# Binding a Clostridium botulinum glutaredoxin domain with an antibody Fv

The site on this glutaredoxin domain-containing protein from Clostridium botulinum posed a problem of mixed chemistry. A helix rich in polar and charged side chains ran into a partly hydrophobic loop, so a binder had to cover nonpolar surface while finding partners for the polar groups it buried.

Target sequence: MIKVIGKENCPKCYITKKRLTDNEINFQYIDFEKDLNEKEQNEYISIARKQGQMALPLLFKNNTLVKTEDIL

Starting antibody Fv: VH: QVQLQQSGAELAKPGASVNLSCKASGYTFTSQGMHWVKQRPGQGLEWIGYINPKTGDTSYNQQFKDKATLTADKSSSTAYMQLSRLTYEDSSVYYCARGNQEEDDDYWYLDVWGTGTTVTVSS VL: DVLMTQIPLSLPVSLGDQASISCRSSQNIQRSNGKNLLEWYLQKPGQSPKLLIYKATNRFSGVPDRFSGSGSGTDFTLKISRVEAEDLGVYYCFQDYQFTATFGSGTKLEIK

Modelled complex:
Amino acid sequence: MIKVIGKENCPKCYITKKRLTDNEINFQYIDFEKDLNEKEQNEYISIARKQGQMALPLLFKNNTLVKTEDIL
Amino acid sequence: QVQLQQSGAELAKPGASVNLSCKASGYTFTSQGMHWVKQRPGQGLEWIGYINPKTGDTSYNQQFKDKATLTADKSSSTAYMQLSRLTYEDSSVYYCARGNQEEDDDYWYLDVWGTGTTVTVSS
Amino acid sequence: DVLMTQIPLSLPVSLGDQASISCRSSQNIQRSNGKNLLEWYLQKPGQSPKLLIYKATNRFSGVPDRFSGSGSGTDFTLKISRVEAEDLGVYYCFQDYQFTATFGSGTKLEIK
């Protein structure tokens, strides 16, 4: 199960979706600003910060934060 | 002793680009994030962005997203910031600062600062 | 973006005075686990900024106990119980709650 957390006006988010789609990888896309409440946003930010990441997109494989390269 | 050594003063013309460096010593460069901060003469501090030196991942203040490009070179333990399409508003002191973070913590703070690099944009 | 409003912008004091600096965030910057992601920095004249307080209340190593931080959520205060000459400079609050970070506008602590 691949999950991508992104937002609008995010070039990296667009590129990530395109790379996954072009490689025929199924994924769930979640909009950080539109689909998540403040509590959920904070939980994702905390997970990202523990891994030294301060930017969207966030990619999860089986609930583990991963990089795009780890999926492709 | 943890130190961040920044490159020397830059004089540039409008429209040009400059590349500022921040060399880290006294700790494992890839273990902590690197932040960049702008200070215009007589003004306050503005956070520019962050780079993870291990992965190369970046985050930017939206106001600097088209101005600043952050990179890191693991082999020389050096972080870089390129400022592009310079204007008179870019004349400032630019600091790098280490984001100290404990293992498995979702919190960090800017505990070590460089001495700053002055960029002057003039005709 | 989270906006940080500092009051006052300038704080003239005599040595030995108590000083109090306020910082207000435009949104709650407390994590669900109770951590307030707010720091205080001091920039002395001609120097780089230095960390004073992290997580709103924790003094950084080497910071004198005359400095104390308090507050939570949106309202934070830095107090100096007895101002010394080495404390003069500009104080900044700083938040890094979401993916972006923001400094306050600064408070200049200076001699009357």
């Amino acid at each position: 199960m691949i999950k991508v957390i992104g937002k609008e006006n995010c070039p990296k988010c667009y590129i990530t979706k395109k790379r996954l789609t072009d490689n025929e990888i199924n994924f769930q896309y979640i909009d950080f600003e539109k689909d998540l409440n403040e509590k959920e946003q904070n939980e994702y930010i905390s997970i990202a910060r523990k891994q030294g990441q301060m930017a969207l997109p966030l990619l999860f494989k089986n609930n583990t934060l991963v990089k795009t390269e780890d999926i492709l | 002793q943890v130190q961040l050594q920044q490159s020397g003063a830059e004089l540039a013309k409008p429209g040009a680009s400059v590349n500022l460096s921040c060399k880290a010593s006294g700790y494992t460069f890839t273990s902590q994030g690197m932040h960049w901060v702008k200070q215009r003469p007589g003004q306050g501090l503005e956070w520019i962005g962050y780079i993870n030196p291990k992965t190369g991942d970046t985050s930017y203040n939206q106001q600097f997203k088209d101005k600043a490009t952050l990179t890191a070179d693991k082999s020389s333990s050096t972080a870089y910031m390129q400022l592009s399409r310079l204007t008179y508003e870019d004349s400032s002191v630019y600091y790098c600062a280490r984001g100290n973070q404990e293992e498995d913590d979702d919190y960090w703070y800017l505990d070590v600062w460089g001495t700053g690099t002055t960029v002057t944009v003039s005709s | 973006d989270v906006l940080m409003t500092q009051i006052p912008l300038s704080l003239p004091v005599s040595l030995g005075d108590q000083a109090s600096i306020s910082c207000r965030s435009s949104q709650n910057i407390q994590r669900s686990n109770g951590k307030n992601l707010l720091e205080w920095y001091l920039q002395k004249p001609g120097q780089s900024p230095k960390l004073l307080i992290y997580k709103a209340t924790n003094r950084f190593s080497g910071v004198p106990d005359r400095f104390s931080g308090s507050g939570s959520g949106t309202d934070f205060t830095l107090k100096i119980s007895r101002v010394e000459a080495e404390d003069l400079g500009v104080y900044y609050c700083f938040q890094d709650y979401q993916f972006t970070a923001t400094f306050g506008s600064g408070t200049k602590l200076e001699i009357k």

Binder residues are marked heavy or light and numbered sequentially along each chain. All structures and outcomes here were computed rather than measured, and real binding may differ.

## Round 1: heavy 57 and light 98

Next to the starting design, the variant with D to S at heavy position 57 and Q to K at light position 98 was predicted to bind better. Heavy D57 had only grazed target Q53, whereas serine hydrogen-bonded to it. Light K98 still packed against target I45 but lost glutamine's backbone hydrogen bond to target R49. The new bond may have helped, though neither change was tested alone. This variant became the running best.

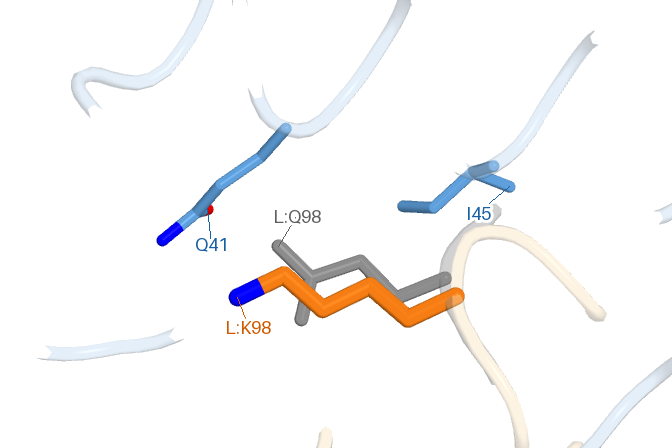
Q to K at light position 98 near target Q41 and I45, with the old side chain gray, the new one orange and target residues blue. The close-ups each come from a single predicted structure, whose polar contacts are dashed; the text follows the consensus of the predictions, so the two can differ.

## Round 2: heavy 106 and light 32

The binder carrying D to P at heavy position 106 and S to I at light position 32 was predicted to fall far short of the running best. Heavy D106 had hydrogen-bonded to target S46 and, through its backbone, target R49, while light S32 had brushed target N42. No reliable pose emerged. Proline lacks both a carboxylate and a backbone NH, which may have disrupted this network.

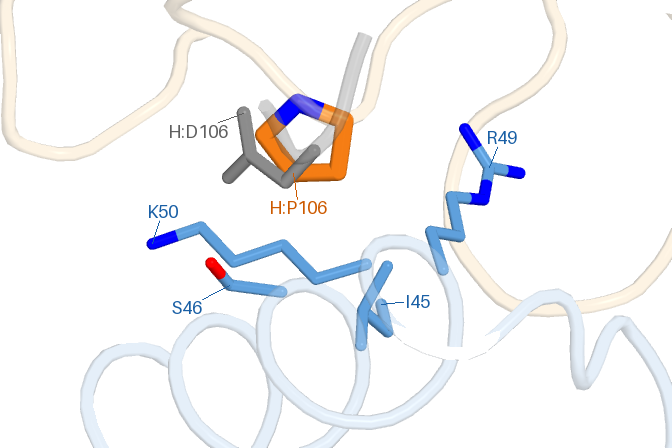
D to P at heavy position 106, with target S46, R49 and K50.

## Round 3: light 96 and 99

If D to K at light position 96 and F to L at light position 99 were applied, binding was expected to drop sharply. Light D96 had formed a salt bridge with target R49, and light F99 had rested against target F32, I45, M54, A55 and L56. The variant could not be placed confidently, but charge repulsion and poorer hydrophobic filling were both plausible causes.

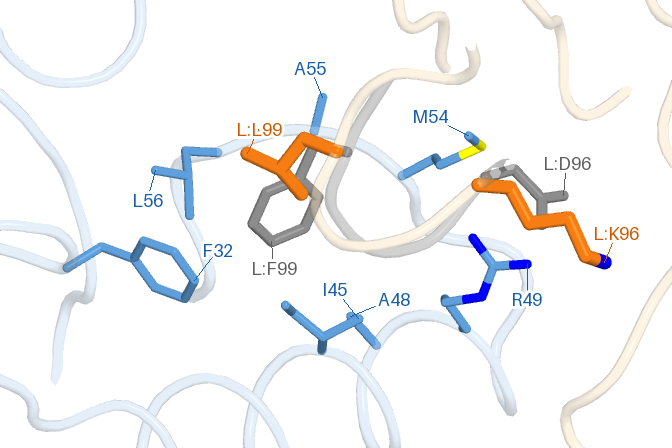
D to K at light position 96 and F to L at light position 99, overlaid on the earlier pose near target F32, R49 and M54.

## Round 4: heavy 57 and 105

When S to L at heavy position 57 and D to F at heavy position 105 were introduced, predicted binding declined steeply. Leucine could not reproduce serine's hydrogen bond to target Q53, and phenylalanine removed a negative charge at the fringe of target R49 and K50. Without a dependable pose, either loss remained a possible explanation.

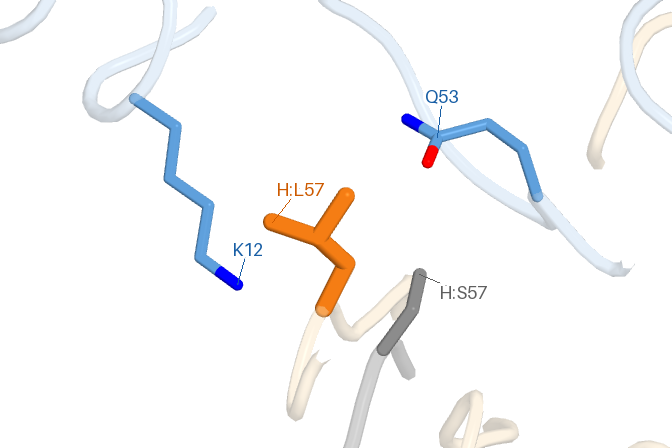
S to L at heavy position 57, with target K12 and Q53.

## Round 5: heavy 57 and light 99

For the variant with S to A at heavy position 57 and F to Q at light position 99, predicted affinity was far lower than for the running best. Its placement was uncertain. Alanine lacked the hydroxyl that had bonded to target Q53, and glutamine's polar amide probably suited the hydrophobic patch around target M54 less than the aromatic ring had.

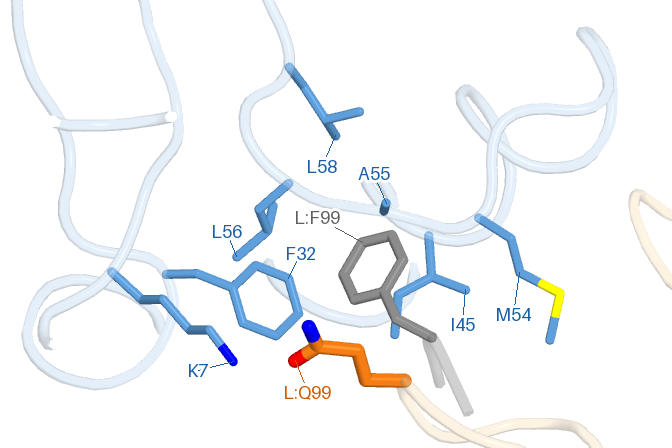
F to Q at light position 99, overlaid on the earlier pose near target F32, I45, M54 and L56.

## Round 6: heavy 57 and light 100

Next to the running best, the variant with S to Y at heavy position 57 and T to Y at light position 100 was predicted to bind much worse. The serine had bonded to target Q53, and the threonine had just reached target M54. Two bulky rings may have crowded the interface, though no trustworthy structure supported this.

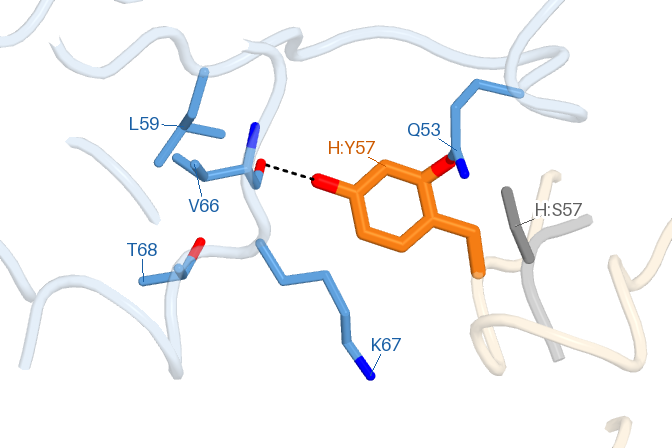
S to Y at heavy position 57, with target Q53, V66 and K67.

## Round 7: heavy 101 and light 28

Carrying Q to D at heavy position 101 and N to D at light position 28, the binder greatly underperformed the running best in the prediction. Heavy Q101 had hydrogen-bonded to the backbone of target R49, while light N28 had no consistent partner. The new pose was unresolved, but aspartate, shorter and lacking a side-chain donor, might not have preserved glutamine's bond.

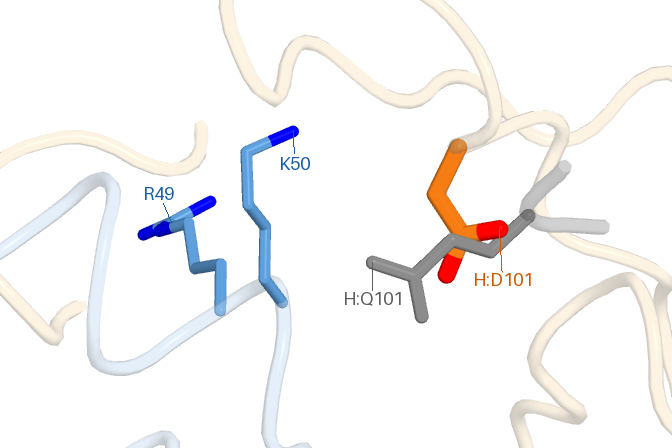
Q to D at heavy position 101, with target R49 and K50.

## Round 8: light 31 and 97

If R to F at light position 31 and Y to L at light position 97 were applied, binding was expected to go up. Light R31 had held a positive charge close to target R49, whereas phenylalanine lay along target N42, I45, S46 and R49. Light L97 traded tyrosine's hydrogen bond to target N42 for packing against target I45. Relieved repulsion and better coverage of the helix probably contributed, and both changes were carried forward.

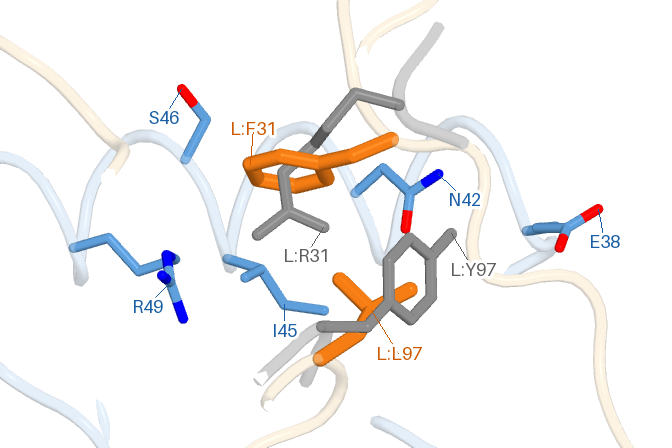
R to F at light position 31 and Y to L at light position 97, with target N42, I45, S46 and R49.

## Round 9: light 37 and 99

When L to I at light position 37 and F to R at light position 99 were introduced, modelled binding declined severely. Light L37 had only skimmed target R49, but light F99 had covered the hydrophobic patch. No credible pose was found. The cost of burying arginine's charge there was a likely contributor.

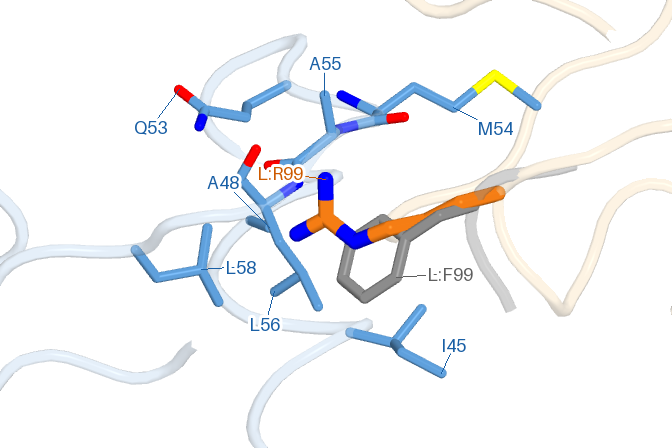
F to R at light position 99, overlaid on the earlier pose near target I45, M54 and L56.

## Round 10: heavy 106 and 108

With D to P at heavy position 106 and W to F at heavy position 108, computed affinity was far lower. Proline again removed the side chain that bonded to target S46, while phenylalanine offered less surface than the tryptophan lying against target R49 and M54. The pose was uncertain, and the two effects could not be separated.

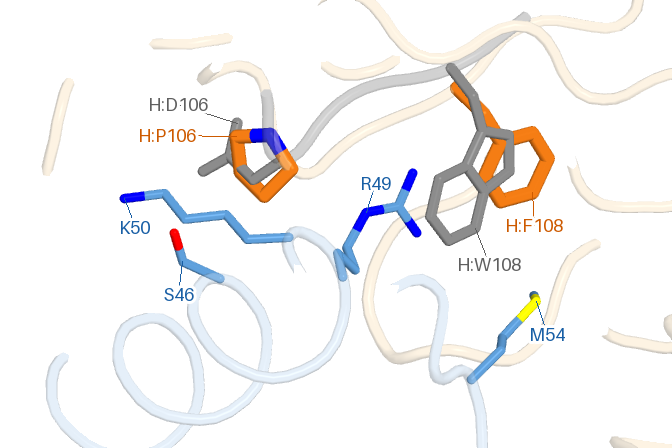
D to P at heavy position 106 and W to F at heavy position 108, overlaid on the earlier pose near target S46, R49, K50 and M54.

## Round 11: light 30 and 32

Next to the running best, the variant with Q to L at light position 30 and S to I at light position 32 was predicted to bind better. Both old residues had made only glancing contact. Light L30 now formed a backbone hydrogen bond to target N42, and light I32 packed against target N42 and E43, perhaps seating the loop more snugly on the helix. Both changes were kept. Because this isoleucine also appeared in round 2, proline became the likelier cause of that loss, although the backgrounds differed.

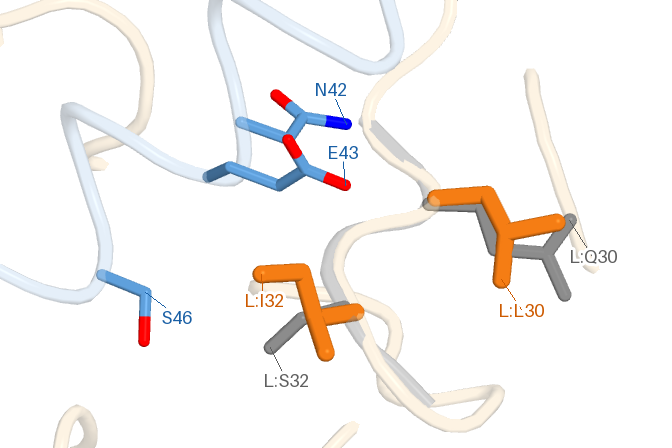
Q to L at light position 30 and S to I at light position 32, with target N42, E43 and S46.

## Round 12: heavy 59 and 106

The binder carrying S to G at heavy position 59 and D to G at heavy position 106 was predicted to trail the running best by a wide margin. Heavy G59 lost serine's hydrogen bond to the backbone of target M54. Heavy G106 kept its backbone bond to target R49 but gave up target S46 and K50. Heavy Q101 and light F31 also lost contact with target R49, though light F99 gained target A48. The glycines may therefore have loosened the interface beyond their own positions.

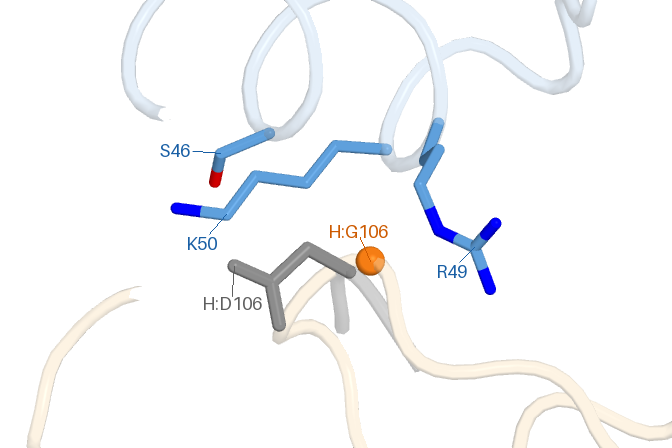
D to G at heavy position 106, with target S46, R49 and K50.

## Round 13: light 32 and 37

If I to S at light position 32 and L to W at light position 37 were applied, binding was expected to fall steeply. Serine removed the bulk that had met target N42 and E43, and tryptophan may have been too large where leucine had just reached target R49. The variant's own contacts could not be established.

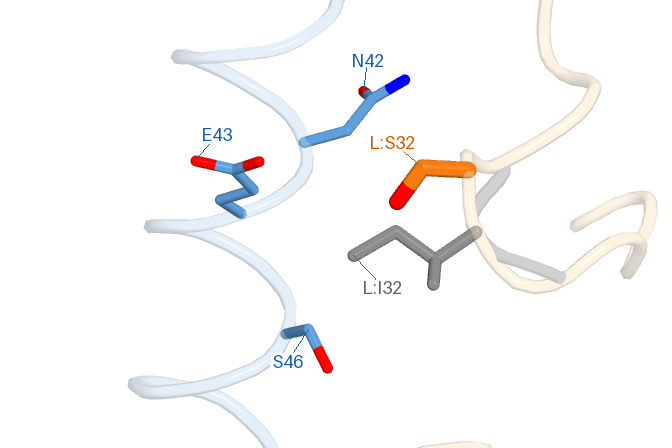
I to S at light position 32, with target N42, E43 and S46.

## Round 14: light 30 and 32

When L to D at light position 30 and I to V at light position 32 were introduced, predicted binding held roughly steady. Light D30 retained the backbone bond to target N42, suggesting that leucine's side chain was not essential. Light V32 still packed against target N42, exchanging target E43 for S46, and heavy T55 gained contact with target K67. The running best stayed unchanged.

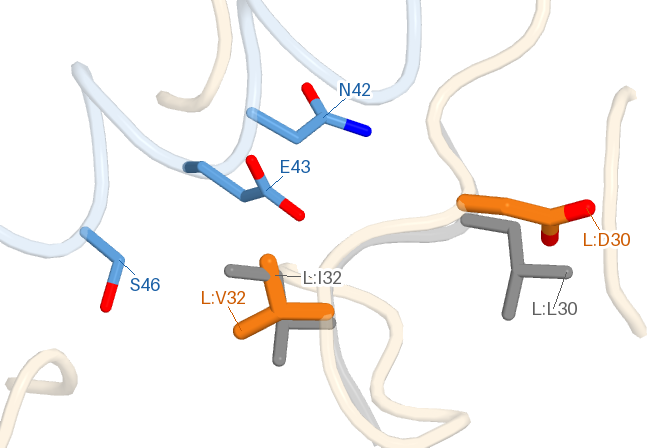
L to D at light position 30 and I to V at light position 32, with target N42, E43 and S46.

## Round 15: heavy 108 and light 32

For the variant with W to F at heavy position 108 and I to S at light position 32, predicted affinity was far lower. Heavy F108 still met target R49 and M54, but light S32 merely grazed the helix. Hydrogen bonds from light N28 to target E38 and light L30 to target N42 disappeared, as did packing between heavy W47 and target M54. The light loop may have lost its support, though the smaller heavy-chain ring could also have contributed.

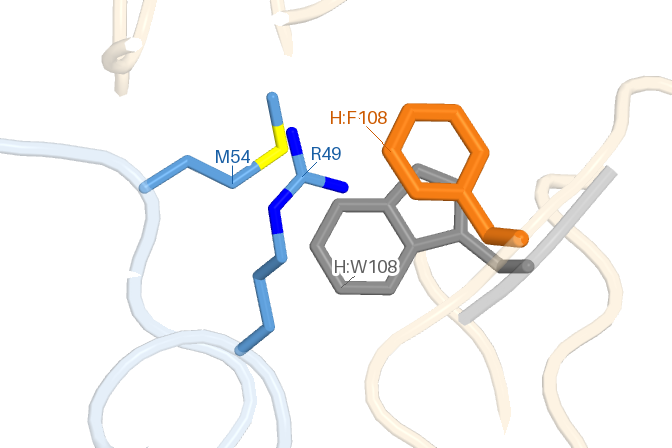
W to F at heavy position 108, with target R49 and M54.

## What this target wanted from a binder

The best design came from round 11 and was predicted to bind far better than the start, with a confidently modelled interface. It carried heavy S57 and light L30, F31, I32, L97 and K98, although heavy S57 and light K98 were not among its steady contacts.

Final sequence: VH: QVQLQQSGAELAKPGASVNLSCKASGYTFTSQGMHWVKQRPGQGLEWIGYINPKTGSTSYNQQFKDKATLTADKSSSTAYMQLSRLTYEDSSVYYCARGNQEEDDDYWYLDVWGTGTTVTVSS VL: DVLMTQIPLSLPVSLGDQASISCRSSQNILFINGKNLLEWYLQKPGQSPKLLIYKATNRFSGVPDRFSGSGSGTDFTLKISRVEAEDLGVYYCFQDLKFTATFGSGTKLEIK

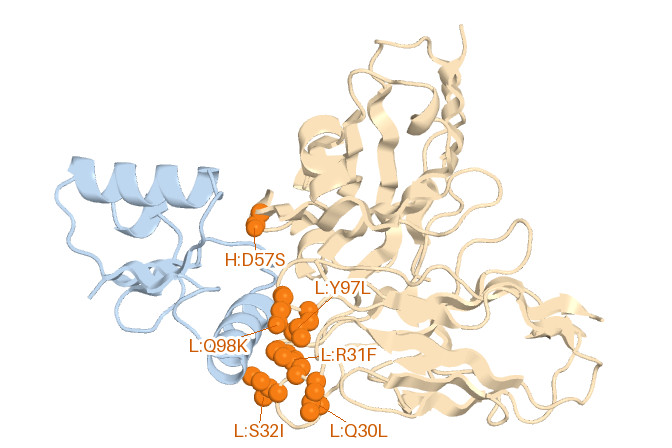
The final complex, with the target pale blue, the binder pale orange and side chains that differ from the start as orange spheres.

The predictions favored surrounding target R49 with an acidic light D96, hydrogen bonding from heavy Q101 and D106, and aromatic rings at light 31 and heavy 108. Along the helix, they favored nonpolar packing from light L97 and an isoleucine or valine at light 32. At the target's loop, light F99 covered the hydrophobic patch, while heavy Y50, N52 and S59 hydrogen-bonded to backbone from target Q51 to M54.

The predictions disfavored positive charge beside target R49, proline or glycine at heavy 106, a smaller ring at heavy 108, a return to serine at light 32, and leucine, glutamine or arginine at light 99. Because every change came paired with another, these preferences remained inferences.